The binder covers a surface of helices and loops on Cys-tRNA(Pro)/Cys-tRNA(Cys) deacylase, where lysines and arginines lie alongside a glycine-tyrosine-valine stretch. It is a helical minibinder of 91 residues. All structures and effects described here come from computation, not from experiment.

Target sequence: MAEFKTNVMRMLDKEKVPYTPHTYDHGDGAIDGASVAAKMGQDPARVFKTLVTQGAGKSYFVFVVPVLAELDLKKAAKSVGEKSVAMLHVADINKVTGYVRGGCSPLGMKKAYRTVFDRSALAGASIIVSGGRIGYQIELAPEELIRLARADTADIICG

Starting binder: QEERERLVDFLFQEANDLVFEFEMDNGRKLTLSEIEELAKEYAEEEGMEGYFEEIYRYALYFVFFDEMEDVDIYNEEQLYEASRKVRLRYQ

Modelled complex:
């Protein structure tokens, strides 16, 4: 396991971006970001989930928010210039992203989608996101992750 | 059913890694024969020969992602039929 690298980790290596890999046991079936953060003893304010949406114009948009936060669909739509966005159905995650549910990362999707991080991503020295597979996370500087994802930042969470 | 879905998730993720590594290392897509060879070599190396067909079909999925995007990866019949069509189209 220490030598195994996900596609996301290989991308980071190629770009020479420092990161800390984390692994977690998923045999209990708990793979949502909040459950994983609790299991790992991680600060949930620094653990982010990757959400995929479809806009009224039928384009897909990716939003990256803290695991305990809820995406504000109106703020999200505004951040990408759409009249509205809706959460992608779980059954469509594979064909849109090439990932499985619980393994979705803002890096390494099969197609490029416009991506927005909640502005809280820049509030700390590190950010933790999925490593692109169930059981793996990466921890790195948020500015590097945002740059590699070619993402914008905006206020996109509820409250 | 939950156990079956975990197996699908695992094999799907393995196939994604195999295809990604090849394409990153070689700067091009795999050919049909290379996809079959890659899946076979992986199955033998990992002691998973009984899953060769599934690994192969998921690898086809990732190489021909744009052609197979309507496939439910948890539906064996859909995956089989979509894979067959892709193989015929590009043979």
């Amino acid at each position: 396991m220490a030598e195994f690298k996900t596609n996301v980790m290989r991308m980071l290596d190629k770009e020479k971006v420092p990161y800390t890999p984390h692994t977690y046991d998923h045999g209990d079936g708990a793979i949502d970001g909040a459950s994983v953060a609790a299991k790992m003893g991680q600060d949930p304010a620094r653990v982010f989930k990757t959400l995929v949406t479809q806009g009224a114009g039928k384009s897909y948009f990716v939003f990256v928010v803290p695991v305990l936060a809820e995406l504000d669909l109106k703020k999200a739509a505004k951040s990408v210039g759409e009249k509205s966005v809706a959460m992608l159905h779980v059954a469509d995650i594979n064909k849109v992203t090439g990932y499985v549910r619980g393994g979705c990362s803002p890096l390494g999707m099969k197609k490029a989608y416009r991506t927005v991080f909640d502005r809280s991503a820049l509030a700390g020295a590190s950010i933790i996101v999925s490593g692109g597979r169930i059981g793996y996370q990466i921890e790195l500087a948020p500015e590097e992750l945002i740059r590699l994802a070619r993402a914008d930042t905006a206020d996109i969470i509820c409250g | 059913q939950e156990e079956r879905e975990r197996l699908v998730d695992f094999l799907f993720q393995e196939a994604n890694d195999l295809v990604f590594e090849f394409e990153m290392d070689n700067g091009r897509k795999l050919t049909l024969s290379e996809i079959e060879e890659l899946a076979k070599e992986y199955a033998e190396e990992e002691g998973m020969e009984g899953y060769f067909e599934e690994i192969y079909r998921y690898a086809l999925y990732f190489v021909f992602f744009d052609e197979m995007e309507d496939v439910d990866i948890y539906n064996e019949e859909q995956l089989y039929e979509a894979s067959r069509k892709v193989r015929l189209r590009y043979q």

Every swap is in the binder, and each variant is built on, and compared with, the best design so far.

## Variant 1

What does Asp9Thr do in helix 1?

Result: Predicted binding is weaker. Both side chains rest against target Val100, so the contacts do not explain the drop.

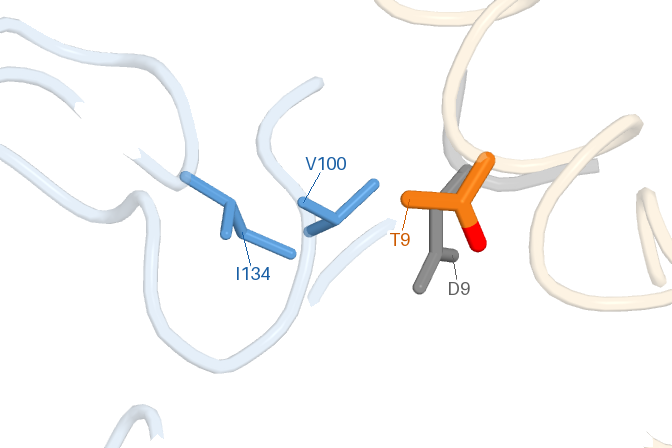
Asp9Thr near target Val100 and Ile134, with the old side chain gray, the new one orange and target residues blue. In every panel, a dashed line is a polar contact in that particular model; the text counts only contacts that most of the models share.

## Variant 2

How does Tyr61Phe fare in helix 3?

Result: It ranks higher and is carried forward. Tyrosine only grazes target Asn94 and Lys95, whereas phenylalanine packs against Lys95, and binder Phe65 gains contact with target Val96. Removing the hydroxyl may let the ring settle along lysine's hydrocarbon stem.

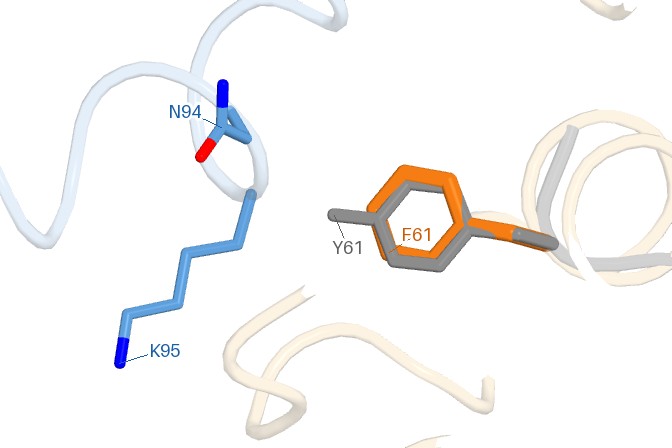
Tyr61Phe beside target Asn94 and Lys95.

## Variant 3

What follows from Ile73Thr, in a binder loop?

Result: The swap is predicted to impair binding. Packing against target Asn94 becomes a hydrogen bond. Despite new contacts elsewhere, binder Phe65 leaves target Val96 and binder Asp66 loses its salt bridge to target Lys111.

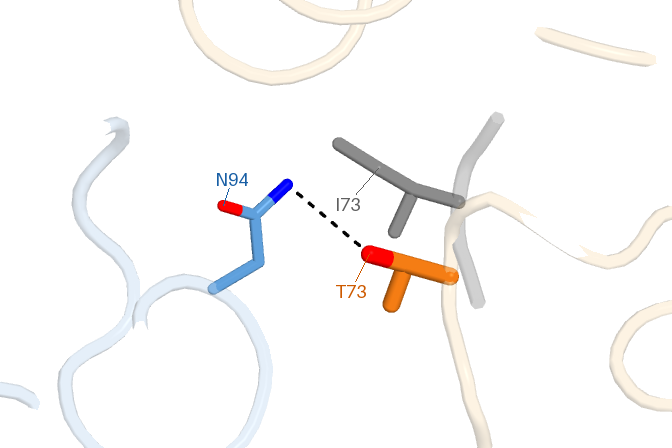
Ile73Thr next to target Asn94.

## Variant 4

What happens with Glu14Leu in helix 1 and Phe65Gly in helix 3?

Result: Predicted binding is far weaker. Leucine gives up the salt bridge to target Arg133, and glycine removes a ring lying against target Lys95, Val96, Lys110 and Lys111. Losing that broad contact is probably costly, although the two effects are not separated.

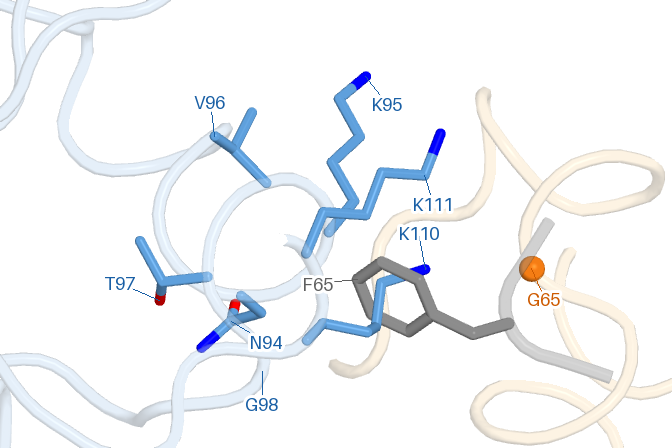
Phe65Gly with target Lys95, Val96, Lys110 and Lys111.

## Variant 5

How do Arg6Lys and Phe12Ala, both in helix 1, affect the design?

Result: It ranks far lower. Lysine drops arginine's hydrogen bond to the backbone of target Gly27. Alanine cannot reach target Asn94, Gly98 and Val100 as the ring does, which plausibly leaves that patch uncovered.

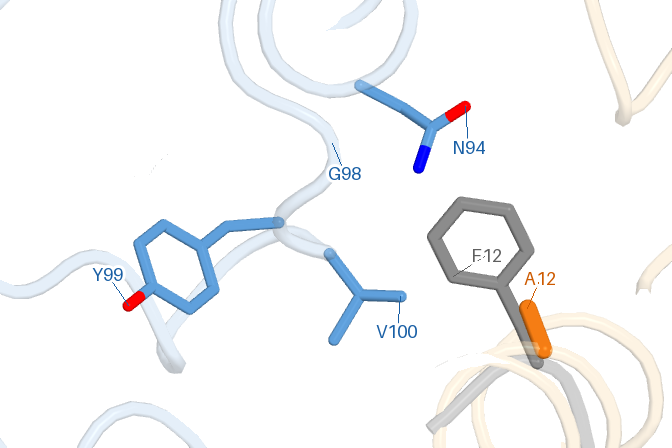
Phe12Ala facing target Asn94, Gly98, Tyr99 and Val100.

## Variant 6

What comes of pairing Phe62Asn with Phe65Trp in helix 3?

Result: By the model, this variant is much less likely to bind. Asn62 hydrogen-bonds to target Lys110 but loses the ring's packing there and at target Gly98. Trp65 keeps its predecessor's contacts and adds a hydrogen bond to the backbone of target Lys95. The new bonds apparently cannot offset lost packing or added bulk.

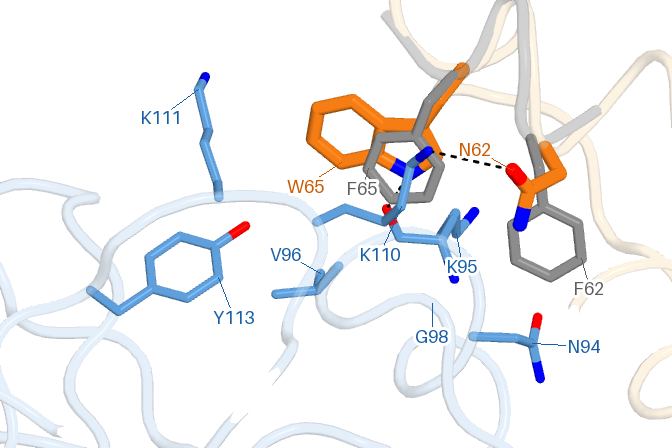
Phe62Asn and Phe65Trp among target Lys95, Val96, Gly98, Lys110 and Lys111.

## Variant 7

Where do Asp66Arg in helix 3 and Ile73Val in the loop leave the design?

Result: Predicted binding is much weaker. The salt bridge to target Lys111 gives way to two neighboring positive charges, while valine still touches target Asn94. Repulsion is a likely contributor, though the smaller loop residue may also matter.

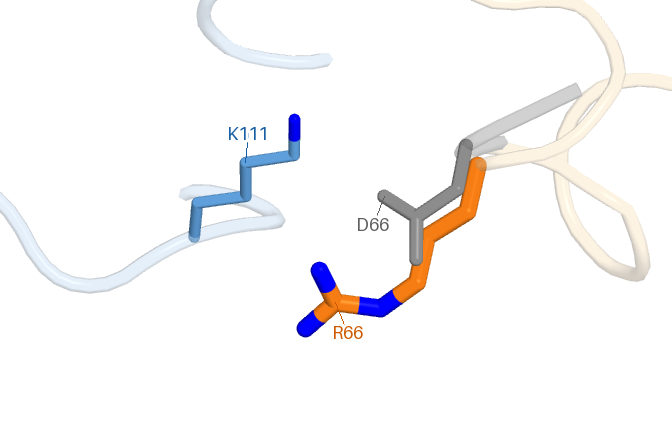
Asp66Arg beside target Lys111.

## Variant 8

Does Phe10Gln in helix 1 make a difference?

Result: The variant ranks lower. Either residue only brushes target Arg133, so direct contacts offer no explanation.

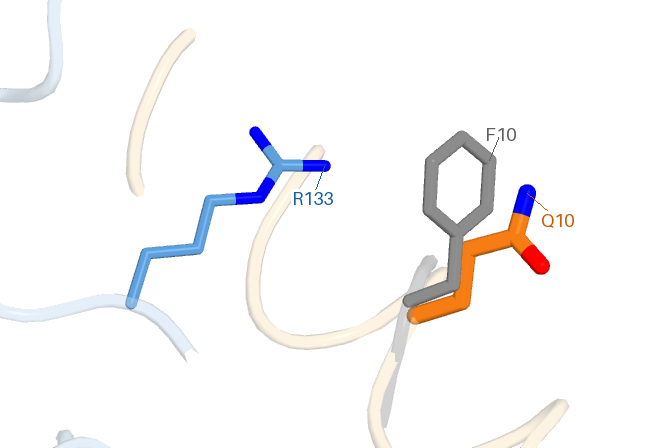
Phe10Gln near target Arg133.

## Variant 9

What do Asp17Leu and Glu21Asn do in helix 1?

Result: They are predicted to improve binding, and both are kept. Leu17 trades a salt bridge with target Arg133 for packing against target Phe4 and Thr6. Asn21 hydrogen-bonds to target Arg10, and binder Asp25 takes over the salt bridge there. The pair seems to add nonpolar contact while keeping that arginine partnered.

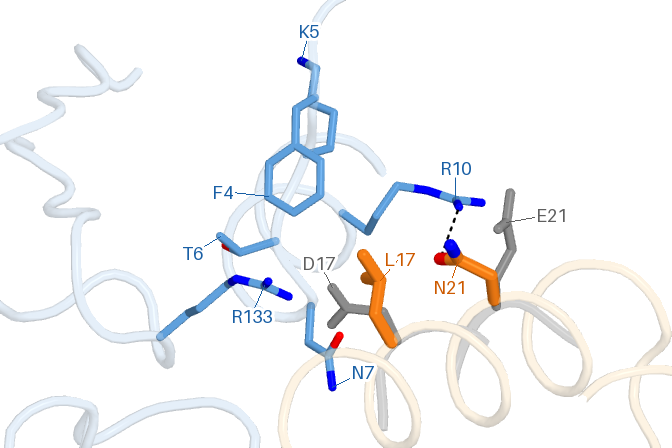
Asp17Leu and Glu21Asn with target Phe4, Thr6, Arg10 and Arg133.

## Variant 10

How does the design respond to Gln13Glu in helix 1 and Phe62Arg in helix 3?

Result: Predicted binding is weaker. Glu13 keeps most of glutamine's contacts but loses a backbone hydrogen bond with target Arg133. Arg62 still lies against target Lys110, but without the backbone hydrogen bond or the packing at target Gly98. Either swap could be responsible.

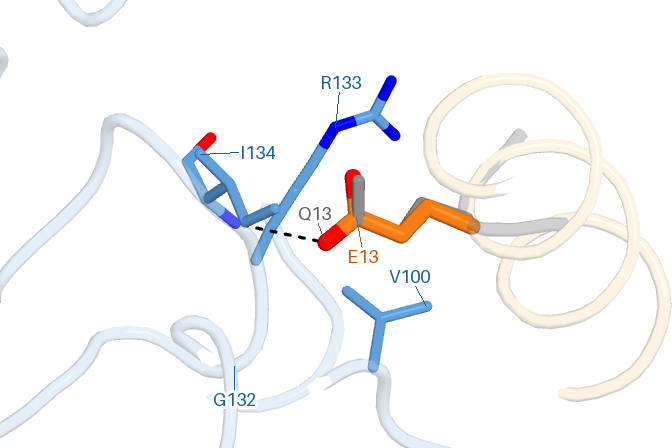
Gln13Glu near target Val100, Arg133 and Ile134.

## Variant 11

What is the effect of Glu14Asn with Phe62Trp?

Result: The pair ranks far lower. The salt bridge to target Arg133 becomes a hydrogen bond, while tryptophan retains the contacts with target Gly98 and Lys110. Binder Asn16 also loses its hydrogen bond to target Asn7. Lost charge pairing or the larger ring may contribute.

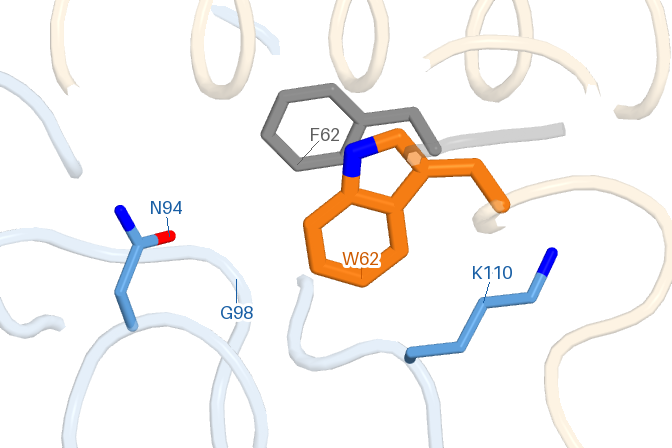
Phe62Trp beside target Asn94, Gly98 and Lys110.

## Variant 12

How does Phe10Leu compare?

Result: Predicted binding is about the same, and Phe10 stays. Leucine, too, scarcely reaches target Arg133. Since glutamine ranks lower here, nonpolar character may matter for reasons beyond target contact.

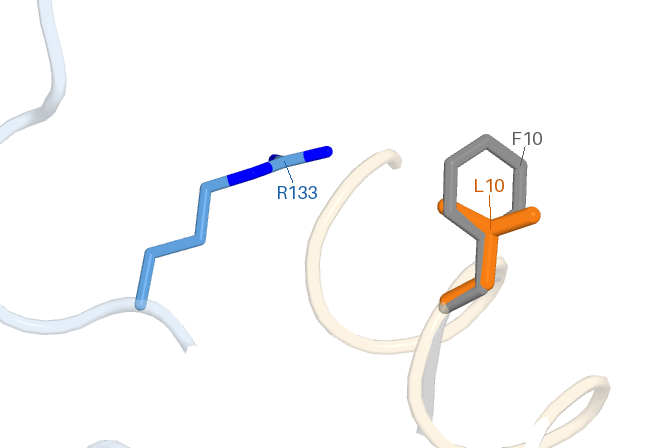
Phe10Leu near target Arg133.

## Variant 13

What happens when Arg6Lys accompanies Ile73Met?

Result: The model makes binding less likely. Lysine loses arginine's faint contact with the target loop around Gly27, and methionine still meets target Asn94. Binder Glu69 loses its salt bridge to target Lys111, but no clear cause stands out.

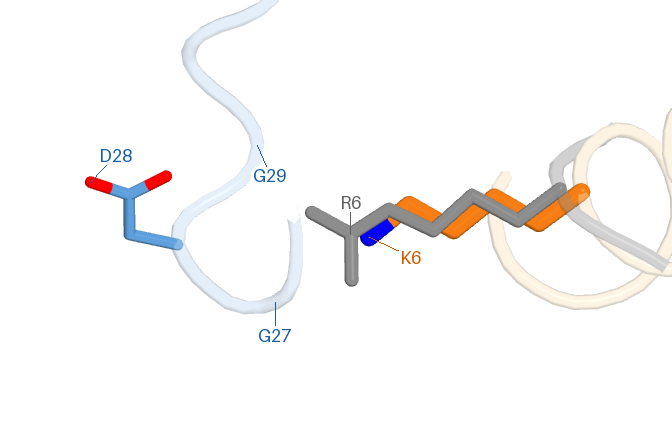
Arg6Lys by target Gly27, Asp28 and Gly29.

## Variant 14

What do Met24Phe in helix 1 and Arg84Glu in helix 4 bring?

Result: Predicted binding is stronger, and both swaps join the best design so far. Like methionine, Phe24 lies against target Arg10 and Lys14, perhaps offering their stems a broader surface. Position 84 makes no lasting target contact either way, though a negative charge may suit this positive site. Neither swap can be credited alone.

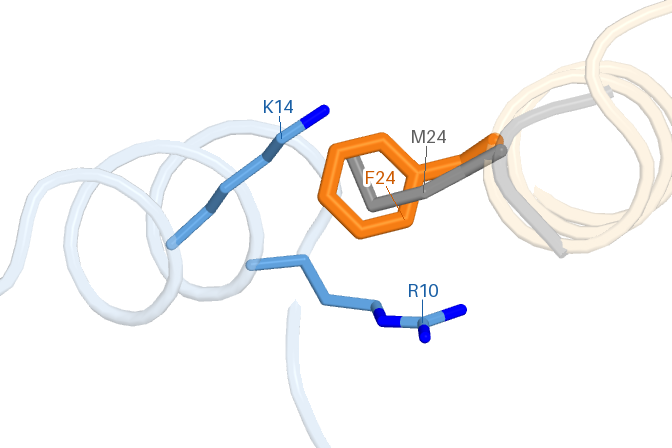
Met24Phe against target Arg10 and Lys14.

## Variant 15

How do the loop swaps Glu69Gly and Ile73Gln fare?

Result: They are predicted to impair binding greatly. Gln73 leaves target Asn94 and only skims target Lys95, while binder Phe65 loses target Val96. Neither residue at position 69 holds a target contact here, but glycine may loosen the loop.

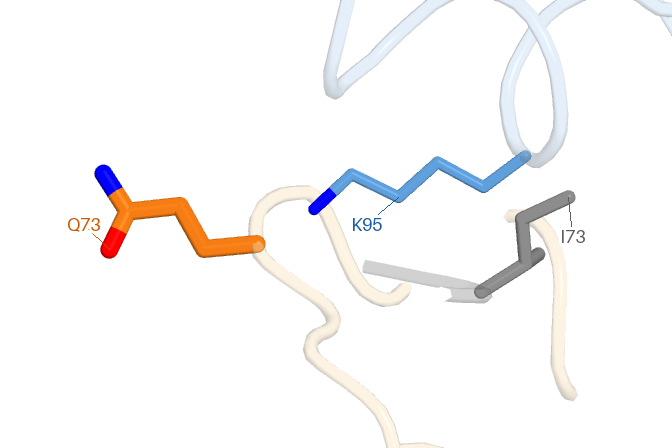
Ile73Gln near target Lys95, with the old binder laid onto the new pose.

## Variant 16

What does Arg6Leu do on its own?

Result: The ranking is essentially unchanged, and Arg6 stays. Leucine loses the hydrogen bond to the backbone of target Gly27, so that bond appears dispensable. This points toward Phe12Ala as the costlier swap in variant 5, although Lys6 is not tested alone.

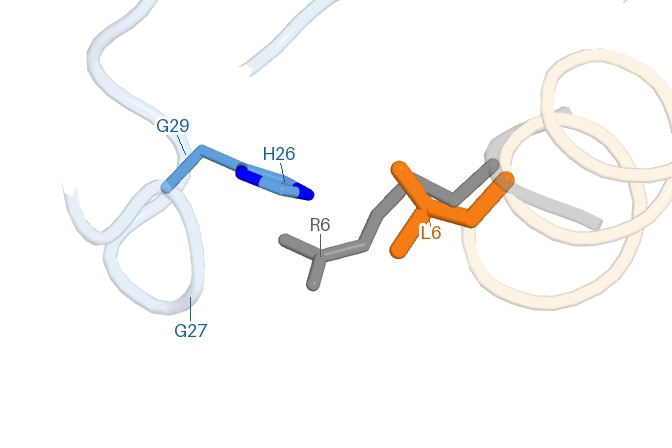
Arg6Leu by target His26, Gly27 and Gly29.

## Variant 17

What follows from Phe12Tyr together with Glu14Tyr?

Result: Predicted binding weakens. Tyr12 keeps most of the ring's packing and adds hydrogen bonds to the backbone of target Asn94 and Gly98. Tyr14 forfeits the salt bridge to target Arg133. That loss, or the cost of burying a hydroxyl, may outweigh the new bonds.

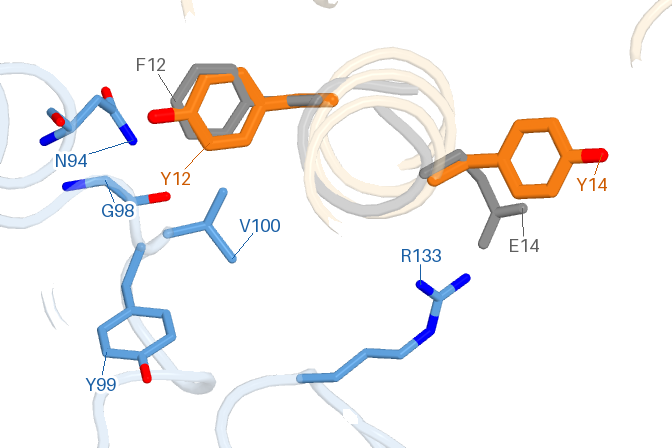
Phe12Tyr and Glu14Tyr with target Asn94, Gly98, Val100 and Arg133.

## Variant 18

How does Arg6Gln combine with Glu14Arg?

Result: The variant ranks lower. Gln6 only grazes target Gly27, and Arg14 replaces the salt bridge with a positive charge near target Arg133. Because position 6 tolerates leucine, the charge reversal is the likelier cause.

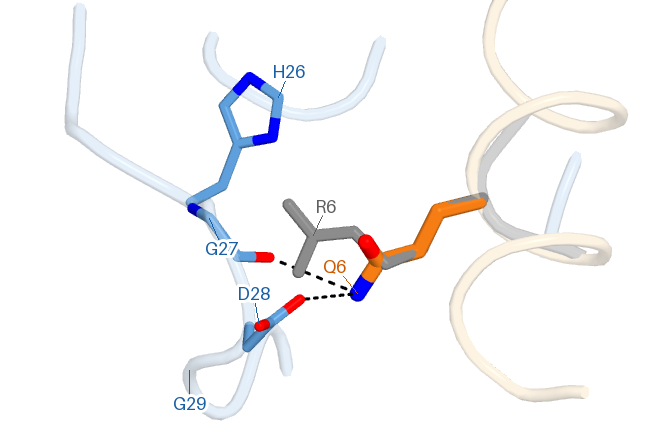
Arg6Gln near target His26, Gly27, Asp28 and Gly29.

## What the predictions favor

The best design overall is variant 14, which carries Asp17Leu, Glu21Asn, Met24Phe, Tyr61Phe and Arg84Glu. It ranks far higher than the start, and its interface is predicted with confidence.

Final binder: QEERERLVDFLFQEANLLVFNFEFDNGRKLTLSEIEELAKEYAEEEGMEGYFEEIYRYALFFVFFDEMEDVDIYNEEQLYEASEKVRLRYQ

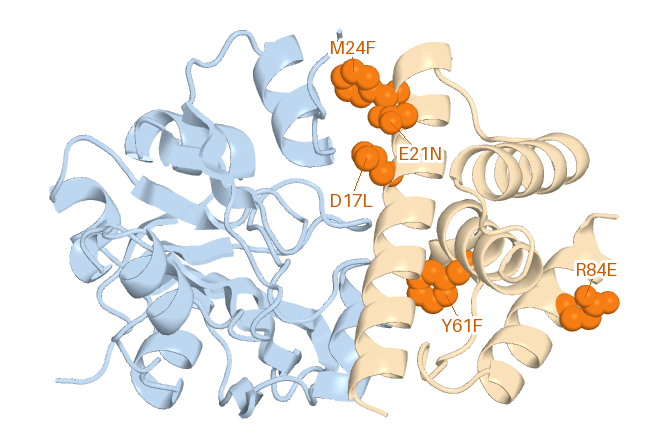
The final complex, with the target pale blue, the binder pale orange and side chains that differ from the start as orange spheres.

The predictions favor phenylalanines at binder positions 12, 61, 62 and 65, which together cover the target from Asn94 to Val100 and at Lys110 and Lys111. Binder Ile73 adds packing at target Asn94, and binder Gln13 hydrogen-bonds to the backbone of target Ile134. Near the target's N-terminus, the favored design uses nonpolar Leu17, Phe20 and Phe24, with its Asn21 and Asp25 partnering target Arg10.

Acidic residues are favored at binder positions 14 and 66, opposite target Arg133 and Lys111, although those positions change only in paired swaps. The model also prefers aspartate to threonine at binder position 9 and a nonpolar residue at 10, while position 6 tolerates leucine. The predictions argue against stripping away interface rings, making position 73 polar, or placing positive charges beside the target's own, and an added hydrogen bond is no assurance of stronger predicted binding.